User: The target is a rhodanese domain-containing protein from Pseudomonadota.

Target sequence: MNWLKPSCLALLAVLASFEATAGTGALPANKLTTAGLYLTAAEARDFRAAHKTLFVDVRSRAEVNFLGLPTDVDVNIPYMELTDLARFDPEKGTYKLEPNPDFPLVFEKELQKRGLGKDTAILLMCRSGTRSAKAANLLTSMGYTRVYSVVDGFEGDTAKAGPAKGRRTVNGWKNAGLPWSYKLAPGQVYPPDRK

Starting minibinder: MDEEALRAFSPELQRLIRQFQRVFRGNPELSRNLRRGVRRAARTGNARGFQLYMKQVKVEHPELADNPRAEALYRQLDRIIARAERAAA

The predicted pose of the binder on its target:
């Protein structure tokens, strides 16, 4: 069988909820991945309880440091970082993050250290699903075969309307009330920063 | 281009990197990313690290998949690294 056949009711429920954005026509283009493997933050927690996985936070170290991270995350390996030479983007009104050139090799070394192969189920989380999708595509191009993007990320999406407009109140690990901390456990630390 | 960093690469990779530079010249972000990758790989002595970083640049710039010259350079980079890894095995 070339495709999974969920029930019509379950499929409609997924299409009517945040899971409706998980299909190829439902997710924003910037969250789509080559592998096509997606989880919400809540599903990622459930998936880890049922499967051997590696759960990686791909946010910058500054984001993890100041905003916290899921207690369930195995390790922080930034896909993008804010550098000392960061350029301001006047269209977005923010500083540009730049690719972390060490991401692919640090990721590979961390899996090797853990005795994990390229068929490991890898769960990638960023702020809101964009960087994790790109990290998933990079890992897929490197031969990783089971790479999931957590589509709502740690903080979720900005609200489009109402009193919360422009604030990150839509889905995400934090908004779902899932466990997180301002403190990193030693094993969660970006591997080049470990003693 | 940081010419001292570029000289840390093999002559074949130097020629390839200059071709990437020409293809990327019209895009300031691509040009900056190439310079950053060259400097990082020169500092670490890791040409495979350069290859993998260039894949990351391609993920960040999906329009490169529609550029036949860029595609040819990416294939050539893969071939050069694969050959170097076989010779070291």
């Amino acid at each position: 069988m070339n495709w999974l056949k969920p029930s019509c009711l379950a499929l409609l429920a997924v299409l009517a909820s945040f899971e409706a954005t998980a299909g190829t026509g439902a997710l924003p283009a910037n969250k789509l991945t080559t592998a096509g493997l997606y989880l919400t933050a809540a599903e990622a927690r459930d998936f880890r309880a049922a499967h051997k996985t590696l759960f990686v936070d791909v946010r910058s170290r500054a984001e993890v440091n100041f905003l916290g991270l899921p207690t369930d995350v195995d390790v922080n390996i930034p896909y993008m970082e804010l550098t000392d030479l960061a350029r301001f983007d006047p269209e977005k009104g923010t500083y540009k993050l730049e690719p972390n050139p060490d991401f692919p090799l640090v990721f590979e070394k961390e899996l090797q250290k853990r005795g994990l192969g390229k068929d490991t189920a890898i769960l990638l989380m960023c702020r809101s699903g964009t960087r994790s999708a790109k990290a998933a595509n990079l890992l897929t191009s490197m031969g990783y075969t089971r790479v999931y993007s957590v589509v709502d990320g740690f903080e979720g999406d900005t609200a489009k309307a109402g009193p919360a407009k422009g604030r990150r109140t839509v889905n995400g690990w934090k908004n779902a009330g899932l466990p997180w901390s301002y403190k990193l456990a030693p094993g969660q630390v970006y591997p080049p920063d470990r003693k | 281009m940081d010419e001292e960093a570029l000289r840390a690469f093999s002559p074949e990779l130097q020629r390839l990197i200059r071709q990437f530079q020409r293809v990327f010249r019209g895009n300031p972000e691509l040009s900056r990313n190439l310079r950053r990758g060259v400097r990082r790989a020169a500092r670490t002595g890791n040409a495979r690290g350069f290859q993998l970083y260039m894949k990351q640049v391609k993920v960040e710039h999906p329009e490169l998949a529609d550029n036949p010259r860029a595609e040819a350079l990416y294939r050539q980079l893969d071939r050069i690294i694969a050959r170097a890894e076989r010779a070291a095995a």

All structures and binding outcomes here come from computation, not from experimental measurement. What does the binder mutation Glu60Ala do?

Model: It comes out behind the starting design in the prediction. Glu60, on the binder's fourth helix, lies against the target's Tyr79 and Lys134, hydrogen bonding to the first and forming a salt bridge with the second. Alanine is too short and nonpolar to do either, and a new hydrogen bond from binder Gln56 to the target's Asn100 backbone apparently does not compensate.

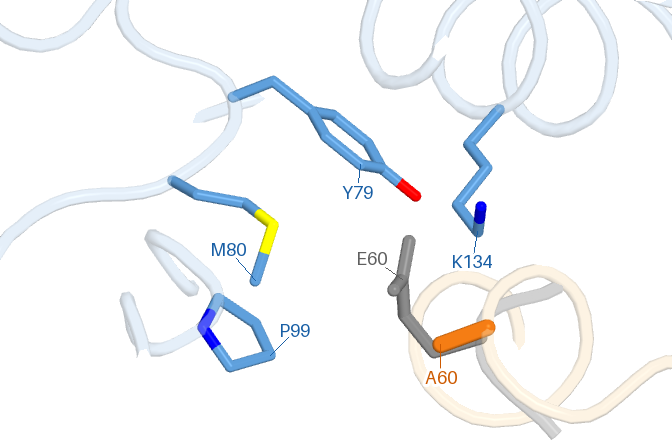
Glu60Ala near the target's Tyr79 and Lys134, with the old side chain gray, the new one orange and target residues blue. In every panel, a dashed line is a polar contact in that particular model; some don't hold up in repeat predictions, and the text doesn't count them.

User: What about Leu52Phe, on the same helix?

Model: This candidate falls behind in the prediction. Leu52 rests on a hydrophobic patch formed by the target's Pro104, Leu105 and Met142. With phenylalanine the binder takes a different pose, and the ring meets Tyr79, Pro99, Asn100 and Leu138 instead, suggesting that the original site accommodates it poorly.

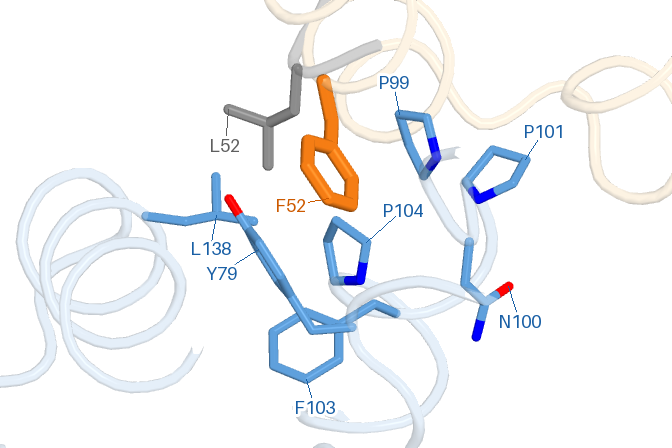
Leu52Phe near the target's Tyr79, Pro99 and Leu138, with the old binder laid onto the new pose.

User: How does Arg48Leu fare?

Model: The prediction puts it behind. Arg48, early in the fourth helix, forms a salt bridge with the target's Glu108. Leucine gives up that charge pairing and finds no lasting contact to replace it.

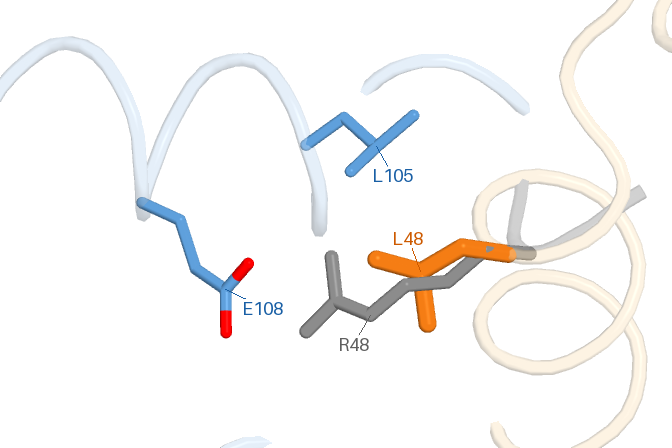
Arg48Leu beside the target's Leu105 and Glu108.

User: And Leu52Ala?

Model: It comes out far behind in the prediction. Alanine still touches the target's Pro104 and Met142 but no longer reaches Leu105. The small methyl group probably leaves the hydrophobic patch poorly covered, so the binder keeps leucine.

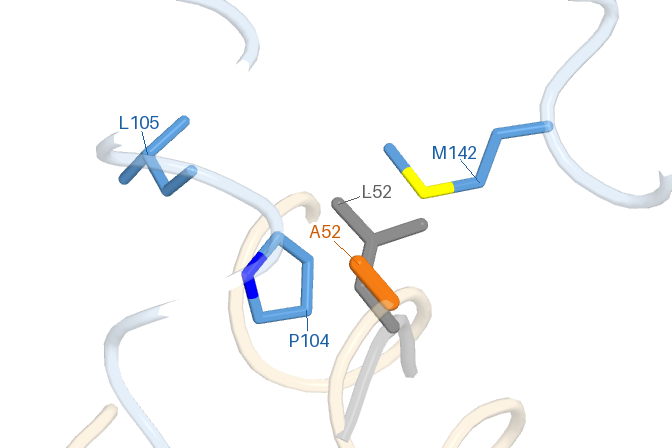
Leu52Ala with the target's Pro104, Leu105 and Met142.

User: What happens with Arg36Met, on the third helix?

Model: That lands behind in the prediction. Arg36 lies along the target's Glu98, pairs with its charge and hydrogen bonds to the Pro99 backbone. Methionine only grazes Leu85, Pro99 and Pro101. Binder Asn46 gains contact with the target's Leu105, but the lost polar interactions seem to matter more.

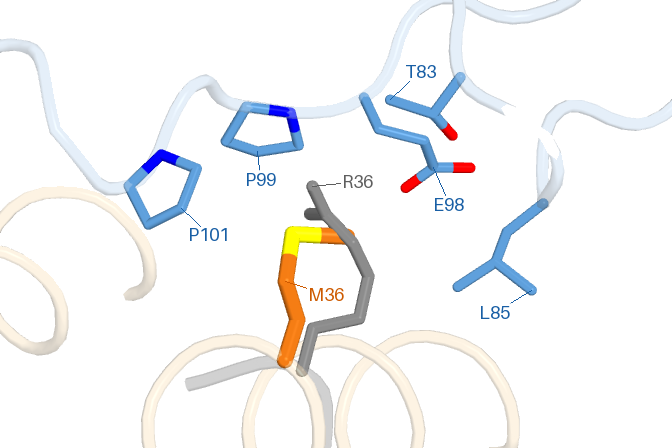
Arg36Met near the target's Leu85, Glu98, Pro99 and Pro101.

User: What does Gln56Lys do?

Model: It ends up far behind in the prediction. Gln56, on the fourth helix, sits against the target's Tyr79, Pro99 and Leu138 and hydrogen bonds to the Tyr79 backbone. Lysine loses that bond and the Pro99 contact, and its charge is probably costly in such nonpolar surroundings. Nearby contacts also rearrange, with binder Arg32 losing its salt bridge to the target's Glu98.

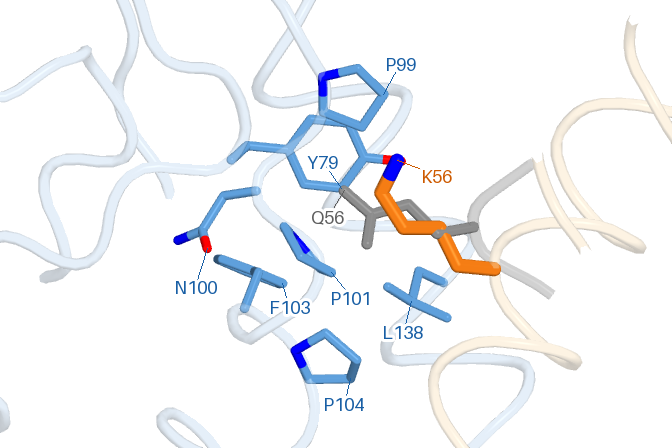
Gln56Lys among the target's Tyr79, Pro99 and Leu138.

User: And Gln56Met?

Model: This one comes out ahead in the prediction and becomes the baseline. Methionine also gives up the backbone hydrogen bond, but it keeps the target's Tyr79, Pro99 and Leu138 and adds Asn100. A flexible, uncharged side chain that fills this site seems worth more than the bond.

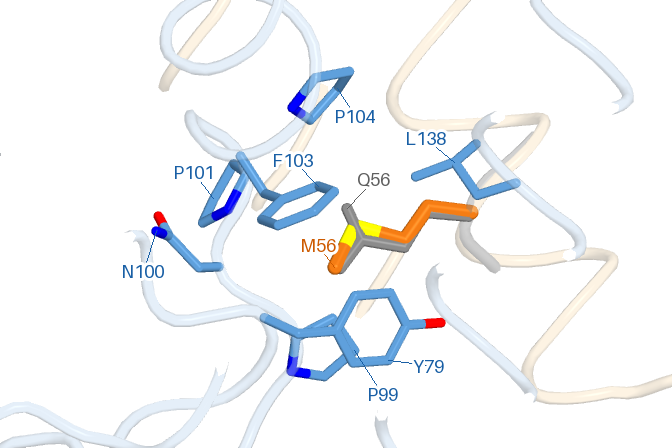
Gln56Met among the target's Tyr79, Pro99, Asn100 and Leu138.

User: From that baseline, what about Met56Trp?

Model: The prediction places it far behind. Tryptophan trades the target's Asn100 for Met80 while keeping methionine's other partners. Binder Arg36 gains a salt bridge to Glu98 but loses its hydrogen bond to Pro99, and binder Glu29 loses a salt bridge it makes to Arg87 in the baseline. The large, rigid ring may disturb how the binder sits.

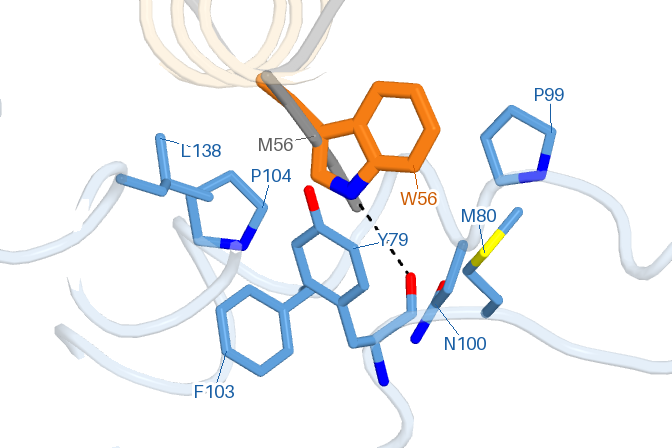
Met56Trp near the target's Tyr79, Met80, Pro99 and Leu138.

User: How does Leu52Phe do with Met56 in place?

Model: It again comes out behind in the prediction. This time phenylalanine touches the same target residues as leucine, namely Pro104, Leu105 and Met142, so the contacts do not explain the drop. Leucine's branched shape may simply fit better.

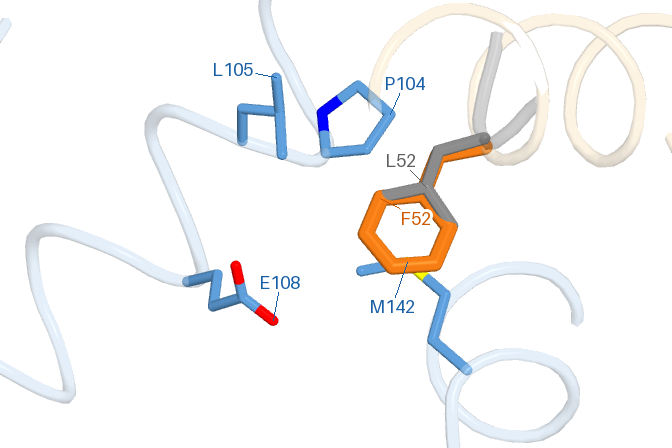
Leu52Phe with the target's Pro104, Leu105 and Met142.

User: What about its neighbor, with Tyr53Phe?

Model: It moves ahead in the prediction, so the baseline now carries both Met56 and Phe53. Tyrosine touches only the target's Pro101, whereas phenylalanine lies along Pro99, Asn100 and Pro101. Removing the hydroxyl plausibly lets the ring settle closer to this proline-rich loop. Binder Arg36 also regains its contact and salt bridge with the target's Glu98.

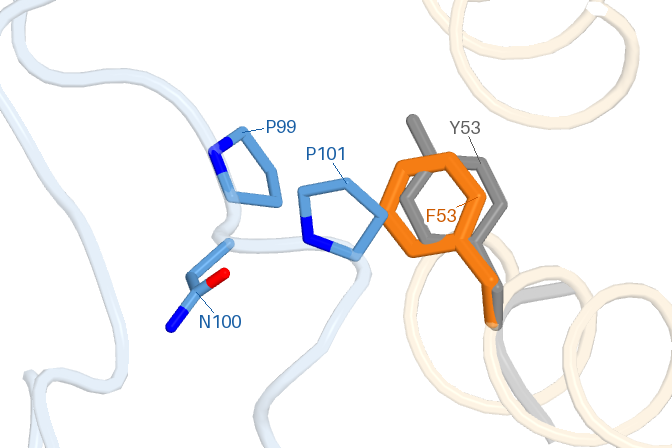
Tyr53Phe beside the target's Pro99, Asn100 and Pro101.

User: What does Glu29Gln change?

Model: It comes out level with the baseline in the prediction and is not kept. Glu29, on the third helix, forms salt bridges with the target's Arg87 and Lys96, while glutamine holds no stable contact. Those bridges appear to add little, perhaps because water competes for them.

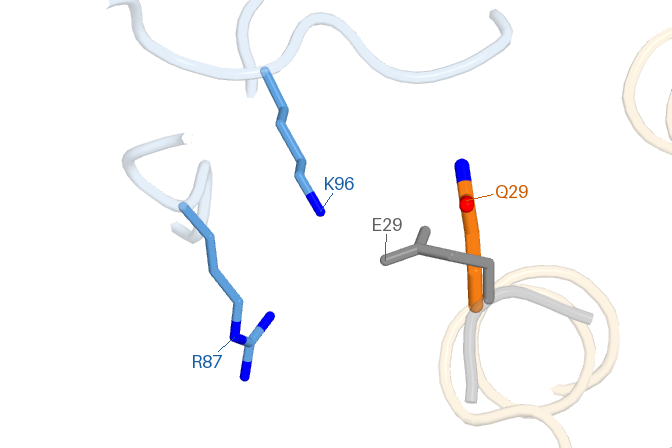
Glu29Gln near the target's Arg87 and Lys96.

User: And Lys55Gln, on the fourth helix?

Model: The prediction is about even, so lysine stays. Lys55 only brushes the target's Leu138, Ser141 and Met142. Glutamine settles against Leu138, with no evident benefit.

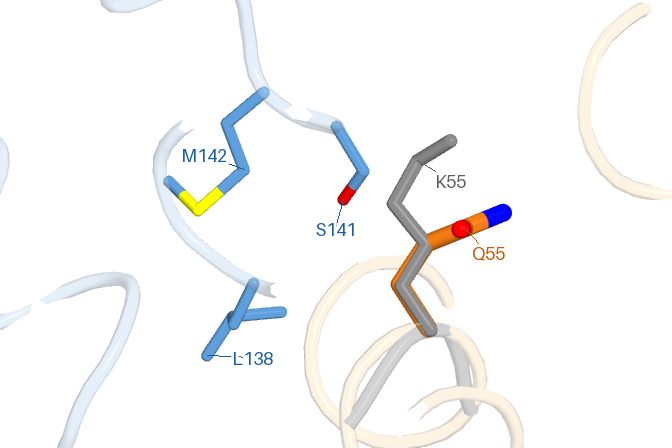
Lys55Gln near the target's Leu138, Ser141 and Met142.

User: What about Lys55Thr?

Model: That also ties in the prediction and is left out. Threonine likewise replaces lysine's glancing contacts with one to the target's Leu138, and binder Asn33 picks up Pro99. Position 55 seems fairly indifferent to length and charge.

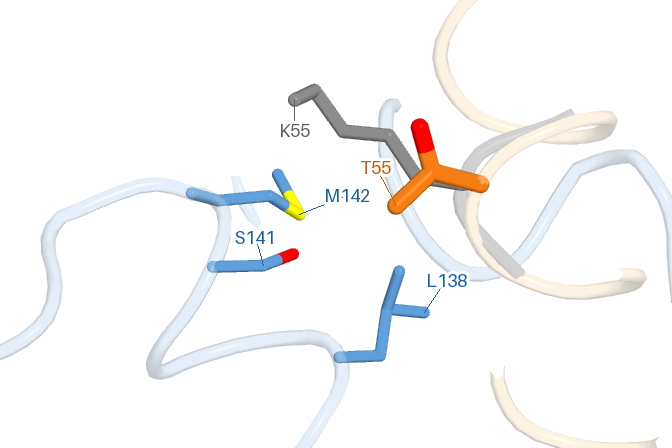
Lys55Thr near the target's Leu138, Ser141 and Met142.

User: How does Val59Gln fare?

Model: It draws level in the prediction, and valine stays. Val59, on the fourth helix, nestles against the target's Lys134, Asn137 and Leu138. Glutamine keeps only Lys134 of these, but hydrogen bonds to its backbone and to Tyr79. Polar gains may offset the lost packing, although contacts shift elsewhere too.

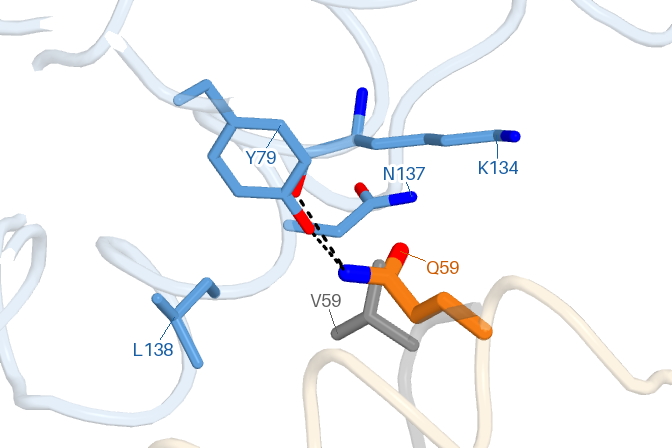
Val59Gln with the target's Tyr79, Lys134, Asn137 and Leu138.

User: What about the charge reversal Arg43Glu?

Model: It comes out about the same in the prediction and is not carried forward. Neither side chain at this third-helix position makes persistent contact with the target, which probably explains why the charge matters so little.

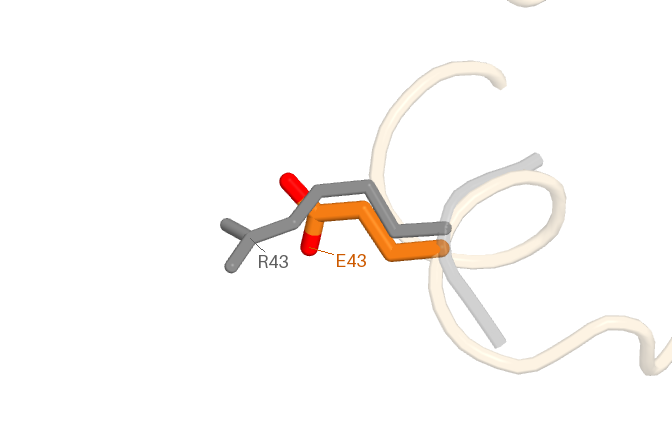
Arg43Glu, with no target residue close enough to be drawn.

User: And Phe53Leu?

Model: This candidate drops far behind in the prediction. Leucine retains the target's Pro101 but loses Pro99 and Asn100, and binder Glu29, Arg32 and Arg36 also lose contacts. Tyrosine touches only Pro101 as well, so reach may not be the whole story. A flat aromatic face probably suits this loop and helps seat the neighboring helix.

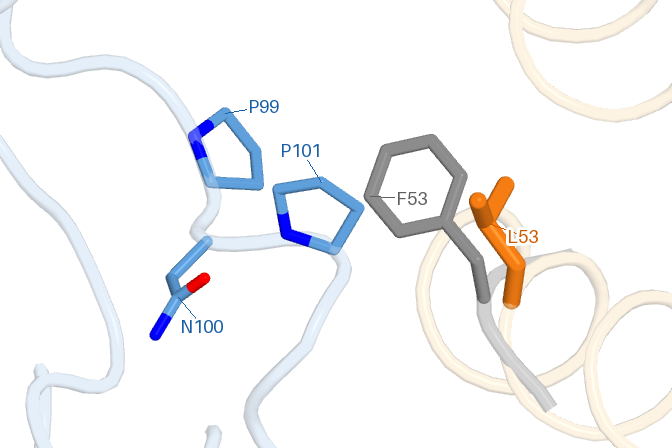
Phe53Leu beside the target's Pro99, Asn100 and Pro101.

User: What does Arg40Gln do?

Model: It finishes even in the prediction, leaving the baseline unchanged. Arg40, on the third helix, leans on the target's Pro101 and forms a salt bridge with Asp102. Glutamine touches both and hydrogen bonds to Asp102, which seems an adequate substitute.

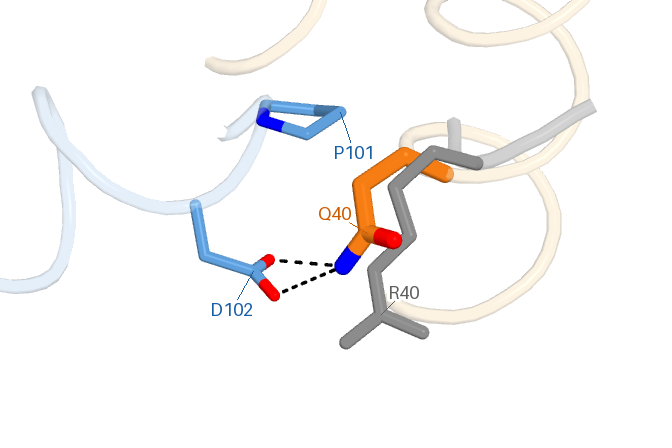
Arg40Gln with the target's Pro101 and Asp102.

User: And Glu29Met?

Model: The prediction shows no real change, so glutamate stays. Methionine loses the salt bridges to the target's Arg87 and Lys96 and only skims Glu98. Binder Arg36 loses its bridge to Glu98, while Arg32 moves away from Arg87, possibly easing repulsion between like charges. As with glutamine, Glu29 looks dispensable.

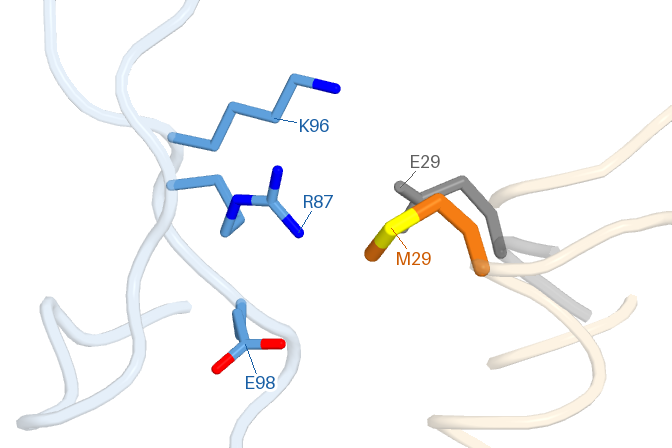
Glu29Met near the target's Arg87, Lys96 and Glu98.

User: Which design is best overall?

Model: The one carrying Tyr53Phe/Gln56Met comes out far ahead of the start in the prediction, and its interface is modelled with confidence.

Final sequence: MDEEALRAFSPELQRLIRQFQRVFRGNPELSRNLRRGVRRAARTGNARGFQLFMKMVKVEHPELADNPRAEALYRQLDRIIARAERAAA

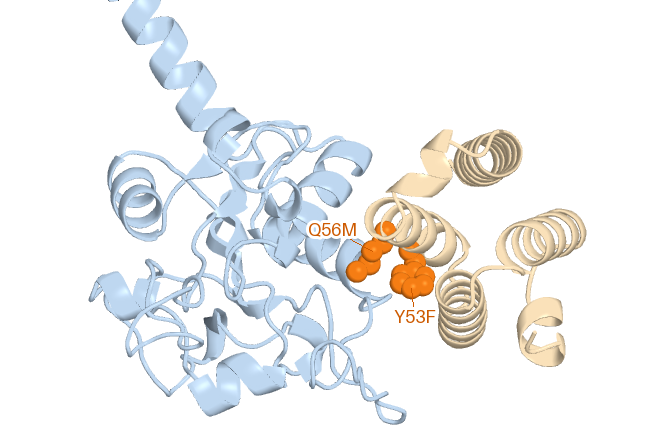
The final complex, with the target pale blue, the binder pale orange and the side chains changed by Tyr53Phe/Gln56Met as orange spheres.

User: What does this target want from a binder?

Model: The predictions favor a closely fitted nonpolar center on the binder's fourth helix. That means leucine at 52 against the target's Pro104, Leu105 and Met142, phenylalanine at 53 along the Pro99 to Pro101 loop, and methionine at 56 among Tyr79, Pro99 and Leu138.

Around that center, they favor long charged side chains, with binder Arg36 facing the target's Glu98 and Pro99 backbone, Arg48 facing Glu108, and Glu60 facing Tyr79 and Lys134. Binder positions 29, 40, 43, 55 and 59 tolerate the substitutions tried.

The predictions argue against replacing Arg36, Arg48 or Glu60 with nonpolar residues. Shape counts as well as hydrophobicity, so they also disfavor alanine or phenylalanine at 52, leucine at 53, and either lysine's charge or tryptophan's bulk at 56.